**A nanobody against the DUF7683 protein of Pleionea mediterranea: substitutions at the interface**

A histidine, third from the C-terminal end of the target, is the most distinctive residue of the site studied here. It lies on a strand, with an alanine on either side and an isoleucine closing the chain. The target is a DUF7683 domain-containing protein from Pleionea mediterranea, and the binder is a nanobody, a single antibody domain that makes contact mainly through three loops, CDR1, CDR2 and CDR3. Around the histidine the site mixes greasy patches with several acidic side chains. Structures and outcomes alike are computed: each result is a predicted change in binding, not a measured one. Residues are numbered sequentially along each chain.

Target sequence: MIDMEFKVRRYISEFSEETDELIAEYDLGSFELKEFQIEFGEPNSESPMFDCYPIKECNVEFLAKYLEKEPEWDFVHKAYFLEAHAI

Starting nanobody: QVQLQESGGGLVQAGGSLRLSCAVSGSSFTIIYMDWYRQAPGKQRELVASLTGLGGTYYADSVKGRFTITRDNAKNTVYLQMNSLKPEDTAVYYCHARVRYRRELFILEDYWGQGTQVTVSS

A model of the two together, with the target as the first chain:
Amino acid sequence: MIDMEFKVRRYISEFSEETDELIAEYDLGSFELKEFQIEFGEPNSESPMFDCYPIKECNVEFLAKYLEKEPEWDFVHKAYFLEAHAI
Amino acid sequence: QVQLQESGGGLVQAGGSLRLSCAVSGSSFTIIYMDWYRQAPGKQRELVASLTGLGGTYYADSVKGRFTITRDNAKNTVYLQMNSLKPEDTAVYYCHARVRYRRELFILEDYWGQGTQVTVSS
Repeated sequence: MIDMEFKVRRYISEFSEETDELIAEYDLGSFELKEFQIEFGEPNSESPMFDCYPIKECNVEFLAKYLEKEPEWDFVHKAYFLEAHAI
Repeated sequence: QVQLQESGGGLVQAGGSLRLSCAVSGSSFTIIYMDWYRQAPGKQRELVASLTGLGGTYYADSVKGRFTITRDNAKNTVYLQMNSLKPEDTAVYYCHARVRYRRELFILEDYWGQGTQVTVSS
């Protein structure tokens, strides 16, 4: 079985709440589909989580386990999303 | 709504070059990433090149070193420079964009162009 992670870039996008501009992207160093489905409330167990998932303060501790470089979280001035890009 | 318009396809001899363009039009959107795909007759559509939101690039192994994806933000246009073309590159080439509208940051939409034919003769 080819591992689905081979062909999918998983990352956190960081946007400015003031300008709606993309400021930064933070690649995940690892990814565990089932754990992420639970954390982000994905009801379809067969979903590869290819949609955009808003990140909230309660997700920060979970995400820290999968990031090599963590954002300087600022939920007042920034918005963060878990995203996927087939590459 | 967003619309993608490809251009630049055509007939070229092996070893030649073509530059594909994908003009992106519409209002009040942010492009998250853009890709070029291709589909040869009887085959599945395959990723050729990708451009990330911050300018990173990815290429399929079959085109590395020969194809280059770039973006002109002023023209809102993405290009695929295709050099050293081979008959195996013959396909319809599709531009793809994933976008976010400014008012709804967590809603993403995918848009595809109509495709442009590239034919490489031996």

In the modelled starting complex, the binder's Y33 and D35 (CDR1) meet the target's H85, the tyrosine by packing and the aspartate by a hydrogen bond. L47, from the framework, and Y58 (CDR2) rest on I87, while L54 (CDR2) lies against L22, A24 and E25. In CDR3, R98 hydrogen-bonds to the backbone of F50, R100 covers F15 and pairs with E83, L105 and F106 sit on F81, and L108 meets C52. Each step below alters the current lead, which is replaced only when a variant is predicted to bind better.

Consider D35T, in CDR1, which is predicted to worsen binding. The binder's D35 hydrogen-bonds to the target's H85; T35 only grazes that histidine. Threonine is polar but uncharged, so a likely reason is the loss of a negatively charged partner for the histidine. The starting design remains the current lead.

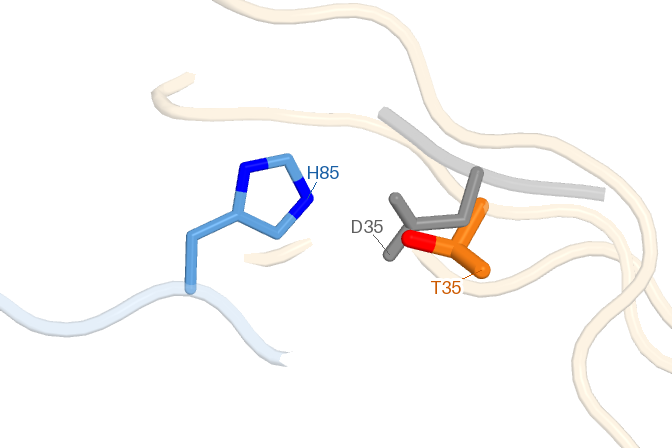
Close-up of D35T with the target's H85; the old side chain is gray, the new one orange and the target's residue blue. Only one of the repeated predictions is pictured each time, with dashes for its possible hydrogen bonds; only those that persist from model to model count as bonds in the text.

The next step is S50T, in CDR2, and it is binding to the target that is assessed; the variant is predicted to bind far less strongly than the current lead. S50 lightly touches the target's H85, A86 and I87. With T50 the model yields no reliable placement of the binder, so there are no new contacts to read. The change adds just one methyl group, and the contacts do not explain so large a loss. S50 stays.

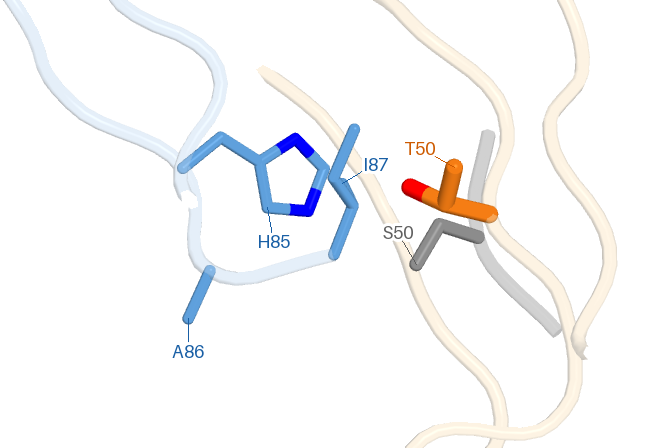
Close-up of S50T with the target's H85, A86 and I87.

The model says that R100K/F106W, a pair in CDR3, strengthens the predicted interface with the target. K100 keeps the salt bridge to the target's E83 and the contact with F15, and adds F81. The residue at 106 moves from P54 and F81 to a wider surface, W106 covering F15, D20, A79 and F81. Elsewhere, T30 now reaches F15 and the backbone of D20, and R102 forms a salt bridge with E17. The larger aromatic ring may account for part of the gain, but the two substitutions came together and neither can be credited alone. The double variant becomes the current lead.

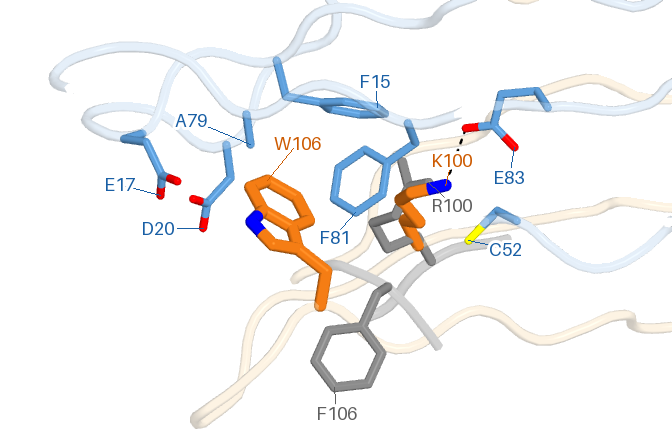
Close-up of R100K/F106W with the target's F15, E17, D20, C52, A79, F81 and E83.

Our model estimated that R98K, also in CDR3, diminished binding. R98 hydrogen-bonds to the backbone of the target's F50, whereas K98 finds no lasting partner. Y33 also loses a hydrogen bond to the backbone of A84, and L108 its contact with D51. Since lysine keeps the positive charge, charge alone is apparently not enough here. R98 is kept.

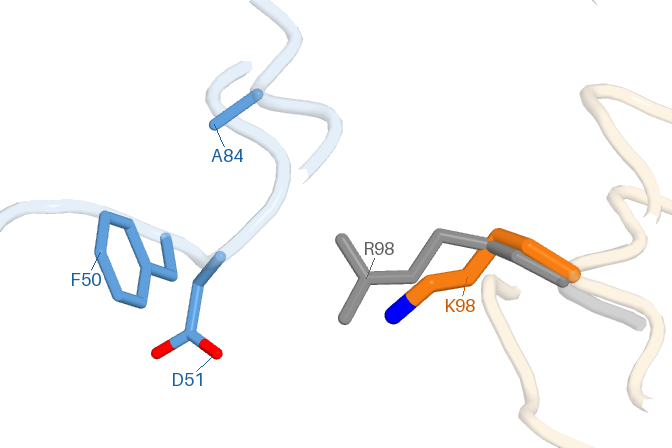
Close-up of R98K with the target's F50, D51 and A84.

If S50K/G53K, a pair in CDR2, is tested, it should come out far behind the current lead, according to the prediction. S50 grazes the target's H85, A86 and I87, and G53 grazes L22 and E25. The model cannot settle the variant on the target, so the fate of these contacts is unknown. Long, charged side chains may be hard to accommodate where serine and glycine sit so close to the surface, though the pair does not show which lysine does the harm. Neither is carried forward.

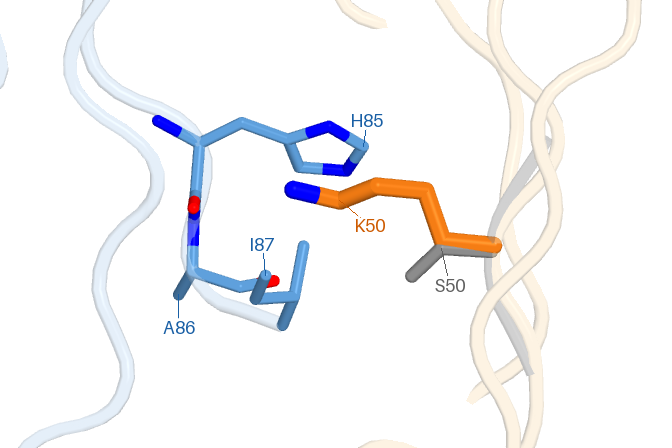
Close-up of S50K, laid onto the earlier design's pose, with the target's H85, A86 and I87.

Consider Y58K, at the far end of CDR2, which is predicted to worsen binding greatly. Y58 lies across the target's R9 and I87. For K58 the model gives no dependable pose. A plausible reason is that lysine replaces an aromatic ring with a positive charge, close to an arginine that is itself positive. The lead keeps Y58.

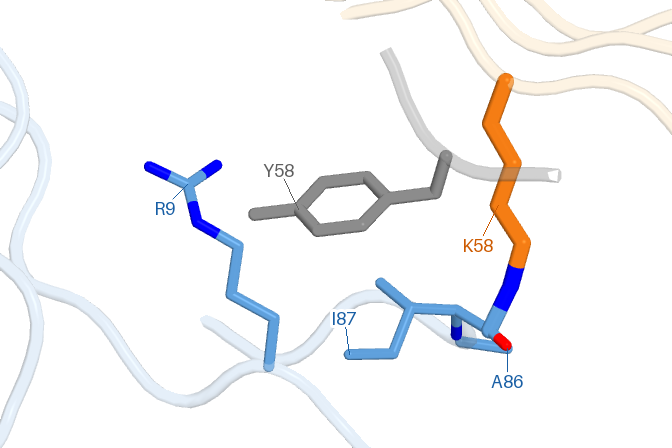
Close-up of Y58K with the target's R9, A86 and I87.

For W106P, in CDR3, binding to the target is again what is assessed, and the variant is predicted to bind far less strongly than the current lead. W106 spans the target's F15, D20, A79 and F81; P106 keeps only F81. The damage spreads to neighbours: T30 leaves F15, K100 loses its salt bridge with E83, and R102 loses its own with E17. Proline restricts the backbone, which may disturb the loop beyond the missing ring. W106 remains.

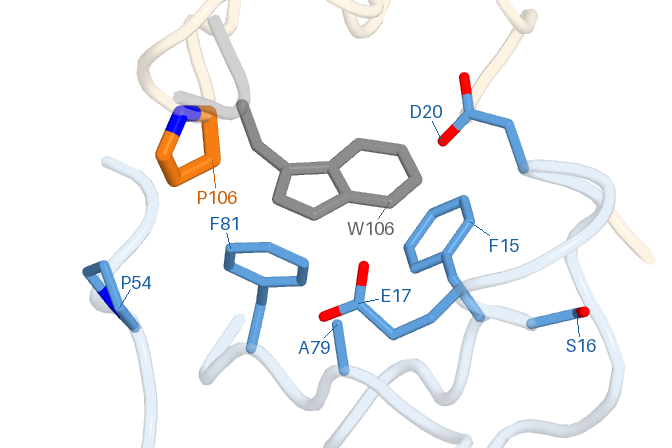
Close-up of W106P with the target's F15, S16, E17, D20, P54, A79 and F81.

The model says that L108A, near the end of CDR3, strengthens the predicted interface with the target. L108 touches the target's D51 and C52, and the smaller A108 keeps only C52. Contacts appear elsewhere: L54 reaches I23, K100 reaches C52, and W106 hydrogen-bonds to E17, while I32 gives up F15. Trimming the side chain may relieve crowding and let the neighbouring residues settle better. L108A joins the current lead.

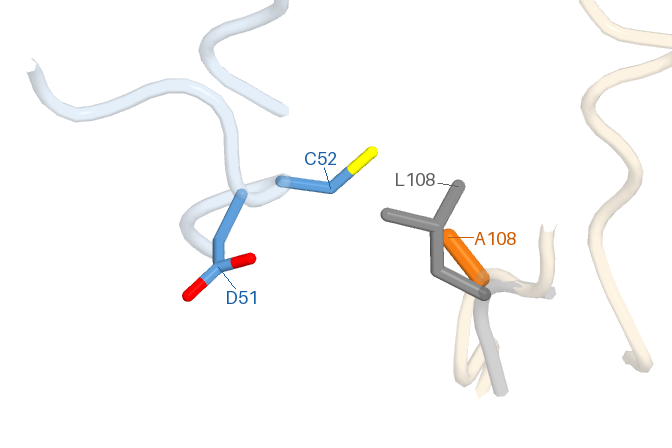
Close-up of L108A with the target's D51 and C52.

Our model estimated that T30V, in CDR1, left binding about the same. T30 rests on the target's F15 and hydrogen-bonds to the backbone of D20. V30 keeps the first contact but, having no hydroxyl, cannot make the second, and W106 loses its hydrogen bond to E17. The retained contact with F15 may be what matters more at this position. With no predicted gain, T30 stays.

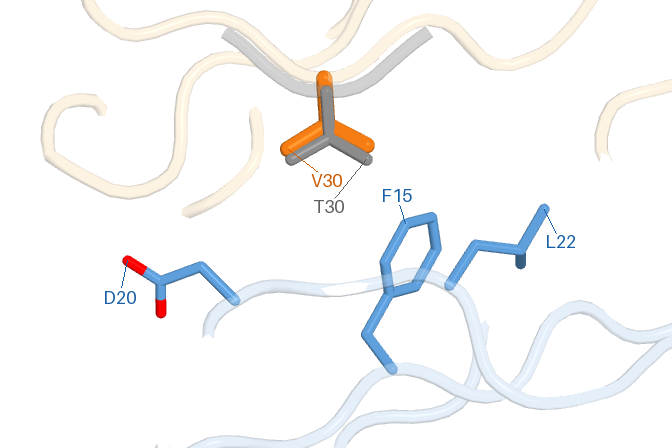
Close-up of T30V with the target's F15, D20 and L22.

If L54W, in CDR2, is tested, the prediction is that it should come out far behind the current lead. L54 nestles among the target's L22, I23, A24 and E25; W54 keeps all but L22. More is lost at a distance: the hydrogen bonds of Y33 to the backbone of A84 and of R98 to the backbone of F50, and the contact of K100 with C52. The bulkier ring probably does not fit in leucine's place without shifting the rest of the binder. L54 is retained.

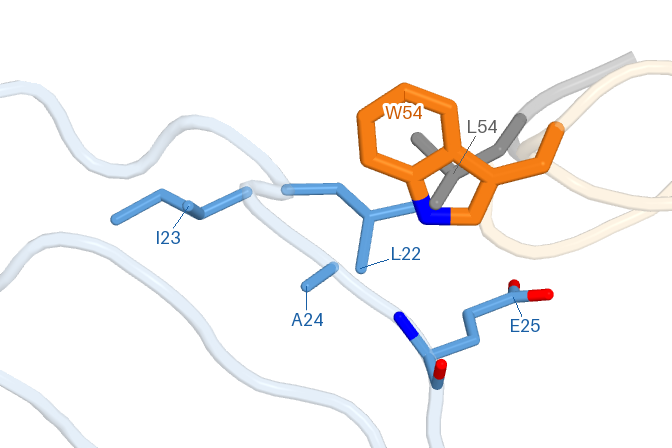
Close-up of L54W with the target's L22, I23, A24 and E25.

Consider Y33L/S50D, joining CDR1 and CDR2, which is predicted to worsen binding greatly. Y33 packs against the target's H85 and hydrogen-bonds to the backbone of A84, while S50 skims H85, A86 and I87. The model finds no reliable pose for the pair. Leucine cannot replace the tyrosine's hydrogen bond, and D50 brings a charge close to nonpolar A86 and I87; either could contribute, and this step does not separate them. The lead is unchanged.

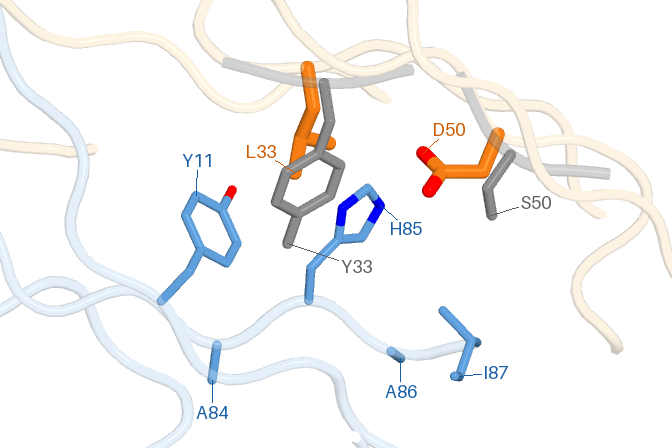
Close-up of Y33L/S50D with the target's Y11, A84, H85, A86 and I87.

With I32S/Y33T, both in CDR1, it is once more binding to the target that is assessed, and the variant is predicted to bind far less strongly than the current lead. I32 brushes the target's Y11, F15, L22, E25, C52 and E83, of which S32 still meets only F15 and E83. T33 stays against H85 but loses the hydrogen bond to the backbone of A84. New contacts form, among them a salt bridge from R98 to E83, yet L54, R102 and W106 each lose one. The shared loss of nonpolar and aromatic surface is a likely cause, not assignable to either substitution. Both original residues stay.

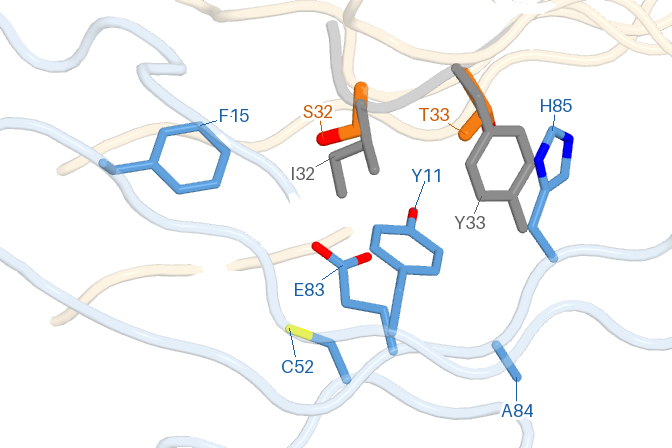
Close-up of I32S/Y33T with the target's Y11, F15, C52, E83, A84 and H85.

The model says that S50P, in CDR2, strengthens the predicted interface with the target. S50 merely brushes H85, A86 and I87, whereas P50 sits firmly against I87. T30 also gains E21, L47 gains A86 and T52 gains R9. In exchange, Y58 leaves R9, R98 drops its hydrogen bond to the backbone of F50, and K100 leaves C52. A nonpolar side chain probably suits the isoleucine better than serine does. S50P enters the current lead.

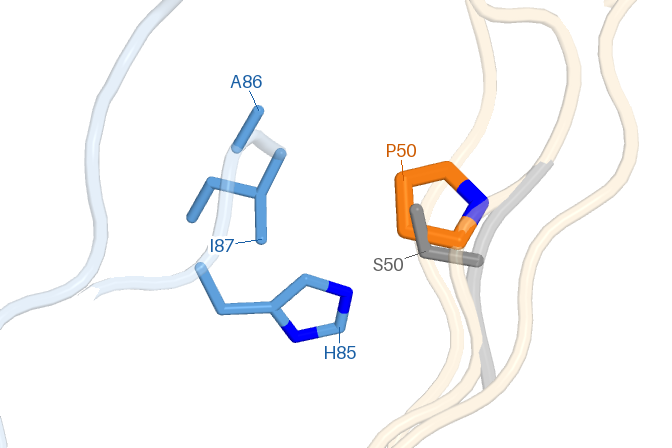
Close-up of S50P with the target's H85, A86 and I87.

Our model estimated that K100R/W106D, in CDR3, did not appreciably change binding. R100 repeats the contacts of K100 with the target's F15 and F81 and its salt bridge with E83. D106 is quite different: W106 covers F15, S16, E17, D20, A79 and F81, while the aspartate meets only P54. R102 loses its bonds to E17, but R98 regains the backbone of F50 and A108 regains C52. These gains may offset the losses, though the contacts do not settle why so much lost surface costs so little. The lead keeps K100 and W106.

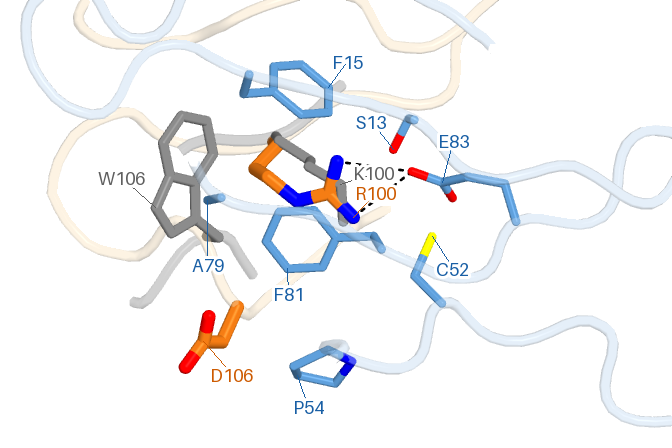
Close-up of K100R/W106D with the target's S13, F15, C52, P54, A79, F81 and E83.

If T52H, in CDR2, is tested, it should come out far behind the current lead, or so the model predicts. T52 lies against the target's R9. With H52 the binder has no trustworthy placement. Histidine is considerably larger than threonine, and there may be no room for it here. T52 is kept.

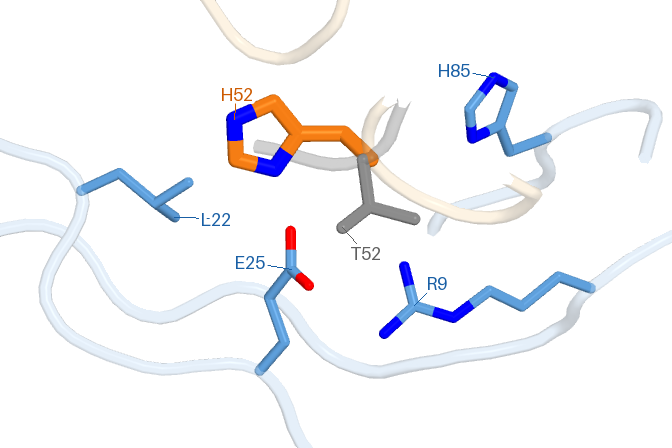
Close-up of T52H, laid onto the earlier design's pose, with the target's R9, L22, E25 and H85.

Consider Y33L, in CDR1 and now on its own, which is predicted to worsen binding greatly. L33 still packs against the target's H85, but the hydrogen bond from Y33 to the backbone of A84 is gone. T30 also leaves E21, and the backbone of G53 no longer hydrogen-bonds to E25. Leucine's lack of a polar group is the likeliest reason. Y33 stays in the lead.

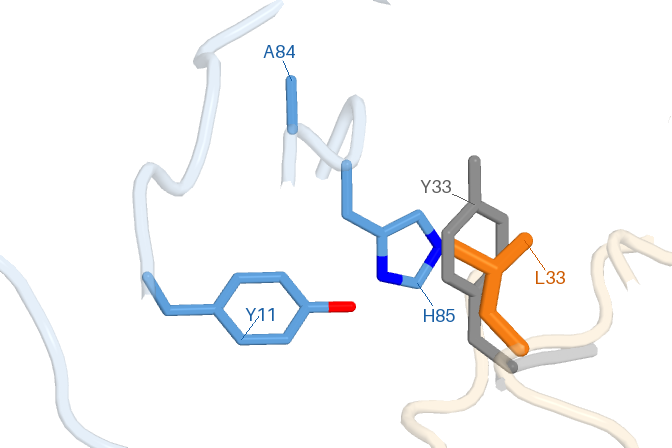
Close-up of Y33L with the target's Y11, A84 and H85.

For D35R, in CDR1, binding to the target is assessed as before, and the variant is predicted to bind far less strongly than the current lead. D35 hydrogen-bonds to the target's H85; with R35 the model offers no reliable pose. The substitution swaps a negative charge for a larger, positive side chain, which is probably a poor partner for the histidine. D35 is retained.

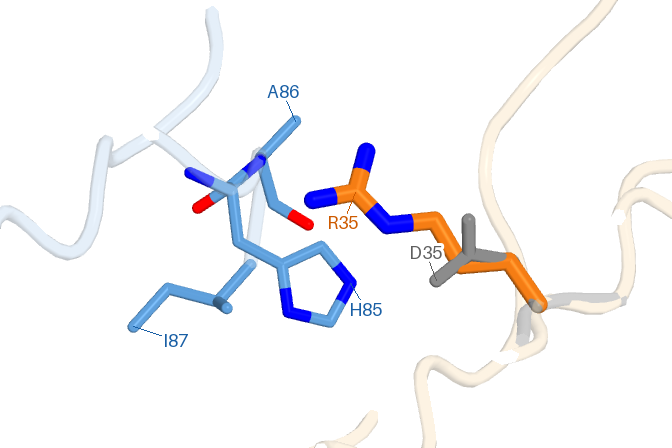
Close-up of D35R, laid onto the earlier design's pose, with the target's H85, A86 and I87.

The current lead at this point is the best design overall. It carries S50P, R100K, F106W and L108A, and is predicted to bind far more strongly than the starting nanobody.

Final nanobody: QVQLQESGGGLVQAGGSLRLSCAVSGSSFTIIYMDWYRQAPGKQRELVAPLTGLGGTYYADSVKGRFTITRDNAKNTVYLQMNSLKPEDTAVYYCHARVKYRRELWIAEDYWGQGTQVTVSS

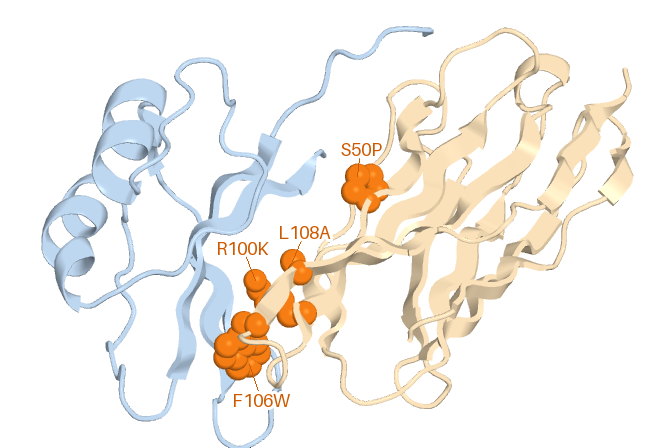
The whole final complex, with the target in pale blue, the binder in pale orange and the side chains that differ from the start as orange spheres.

What the predictions favor is a binder that answers each part of this site in kind. At the target's H85, position 35 needs an acidic side chain, since both threonine and arginine are predicted to cost binding, and position 33 needs a tyrosine, which can pack on H85 and also hydrogen-bond to the backbone of A84. By the target's I87, position 50 favors the compact, nonpolar proline; threonine is disfavored, as are the pairs that placed lysine or aspartate there. Position 58 favors an aromatic ring over lysine. Position 54 favors leucine over tryptophan, and position 52 a small threonine over histidine. In CDR3, a positive side chain at 100 suits the target's E83, with lysine and arginine making the same contacts, and R102 can pair with E17 and D20. Position 98 favors arginine over lysine, although its hydrogen bond to F50 is absent from the final model. Alanine is preferred to leucine at 108. Position 106 is less certain: tryptophan covers the most surface and proline is disfavored, yet aspartate, paired with K100R, is predicted to do about as well. Position 30 tolerates threonine or valine. The things to avoid are bulk or charge in the close-fitting parts of CDR2, and the loss of the polar contacts that CDR1 makes with A84 and H85.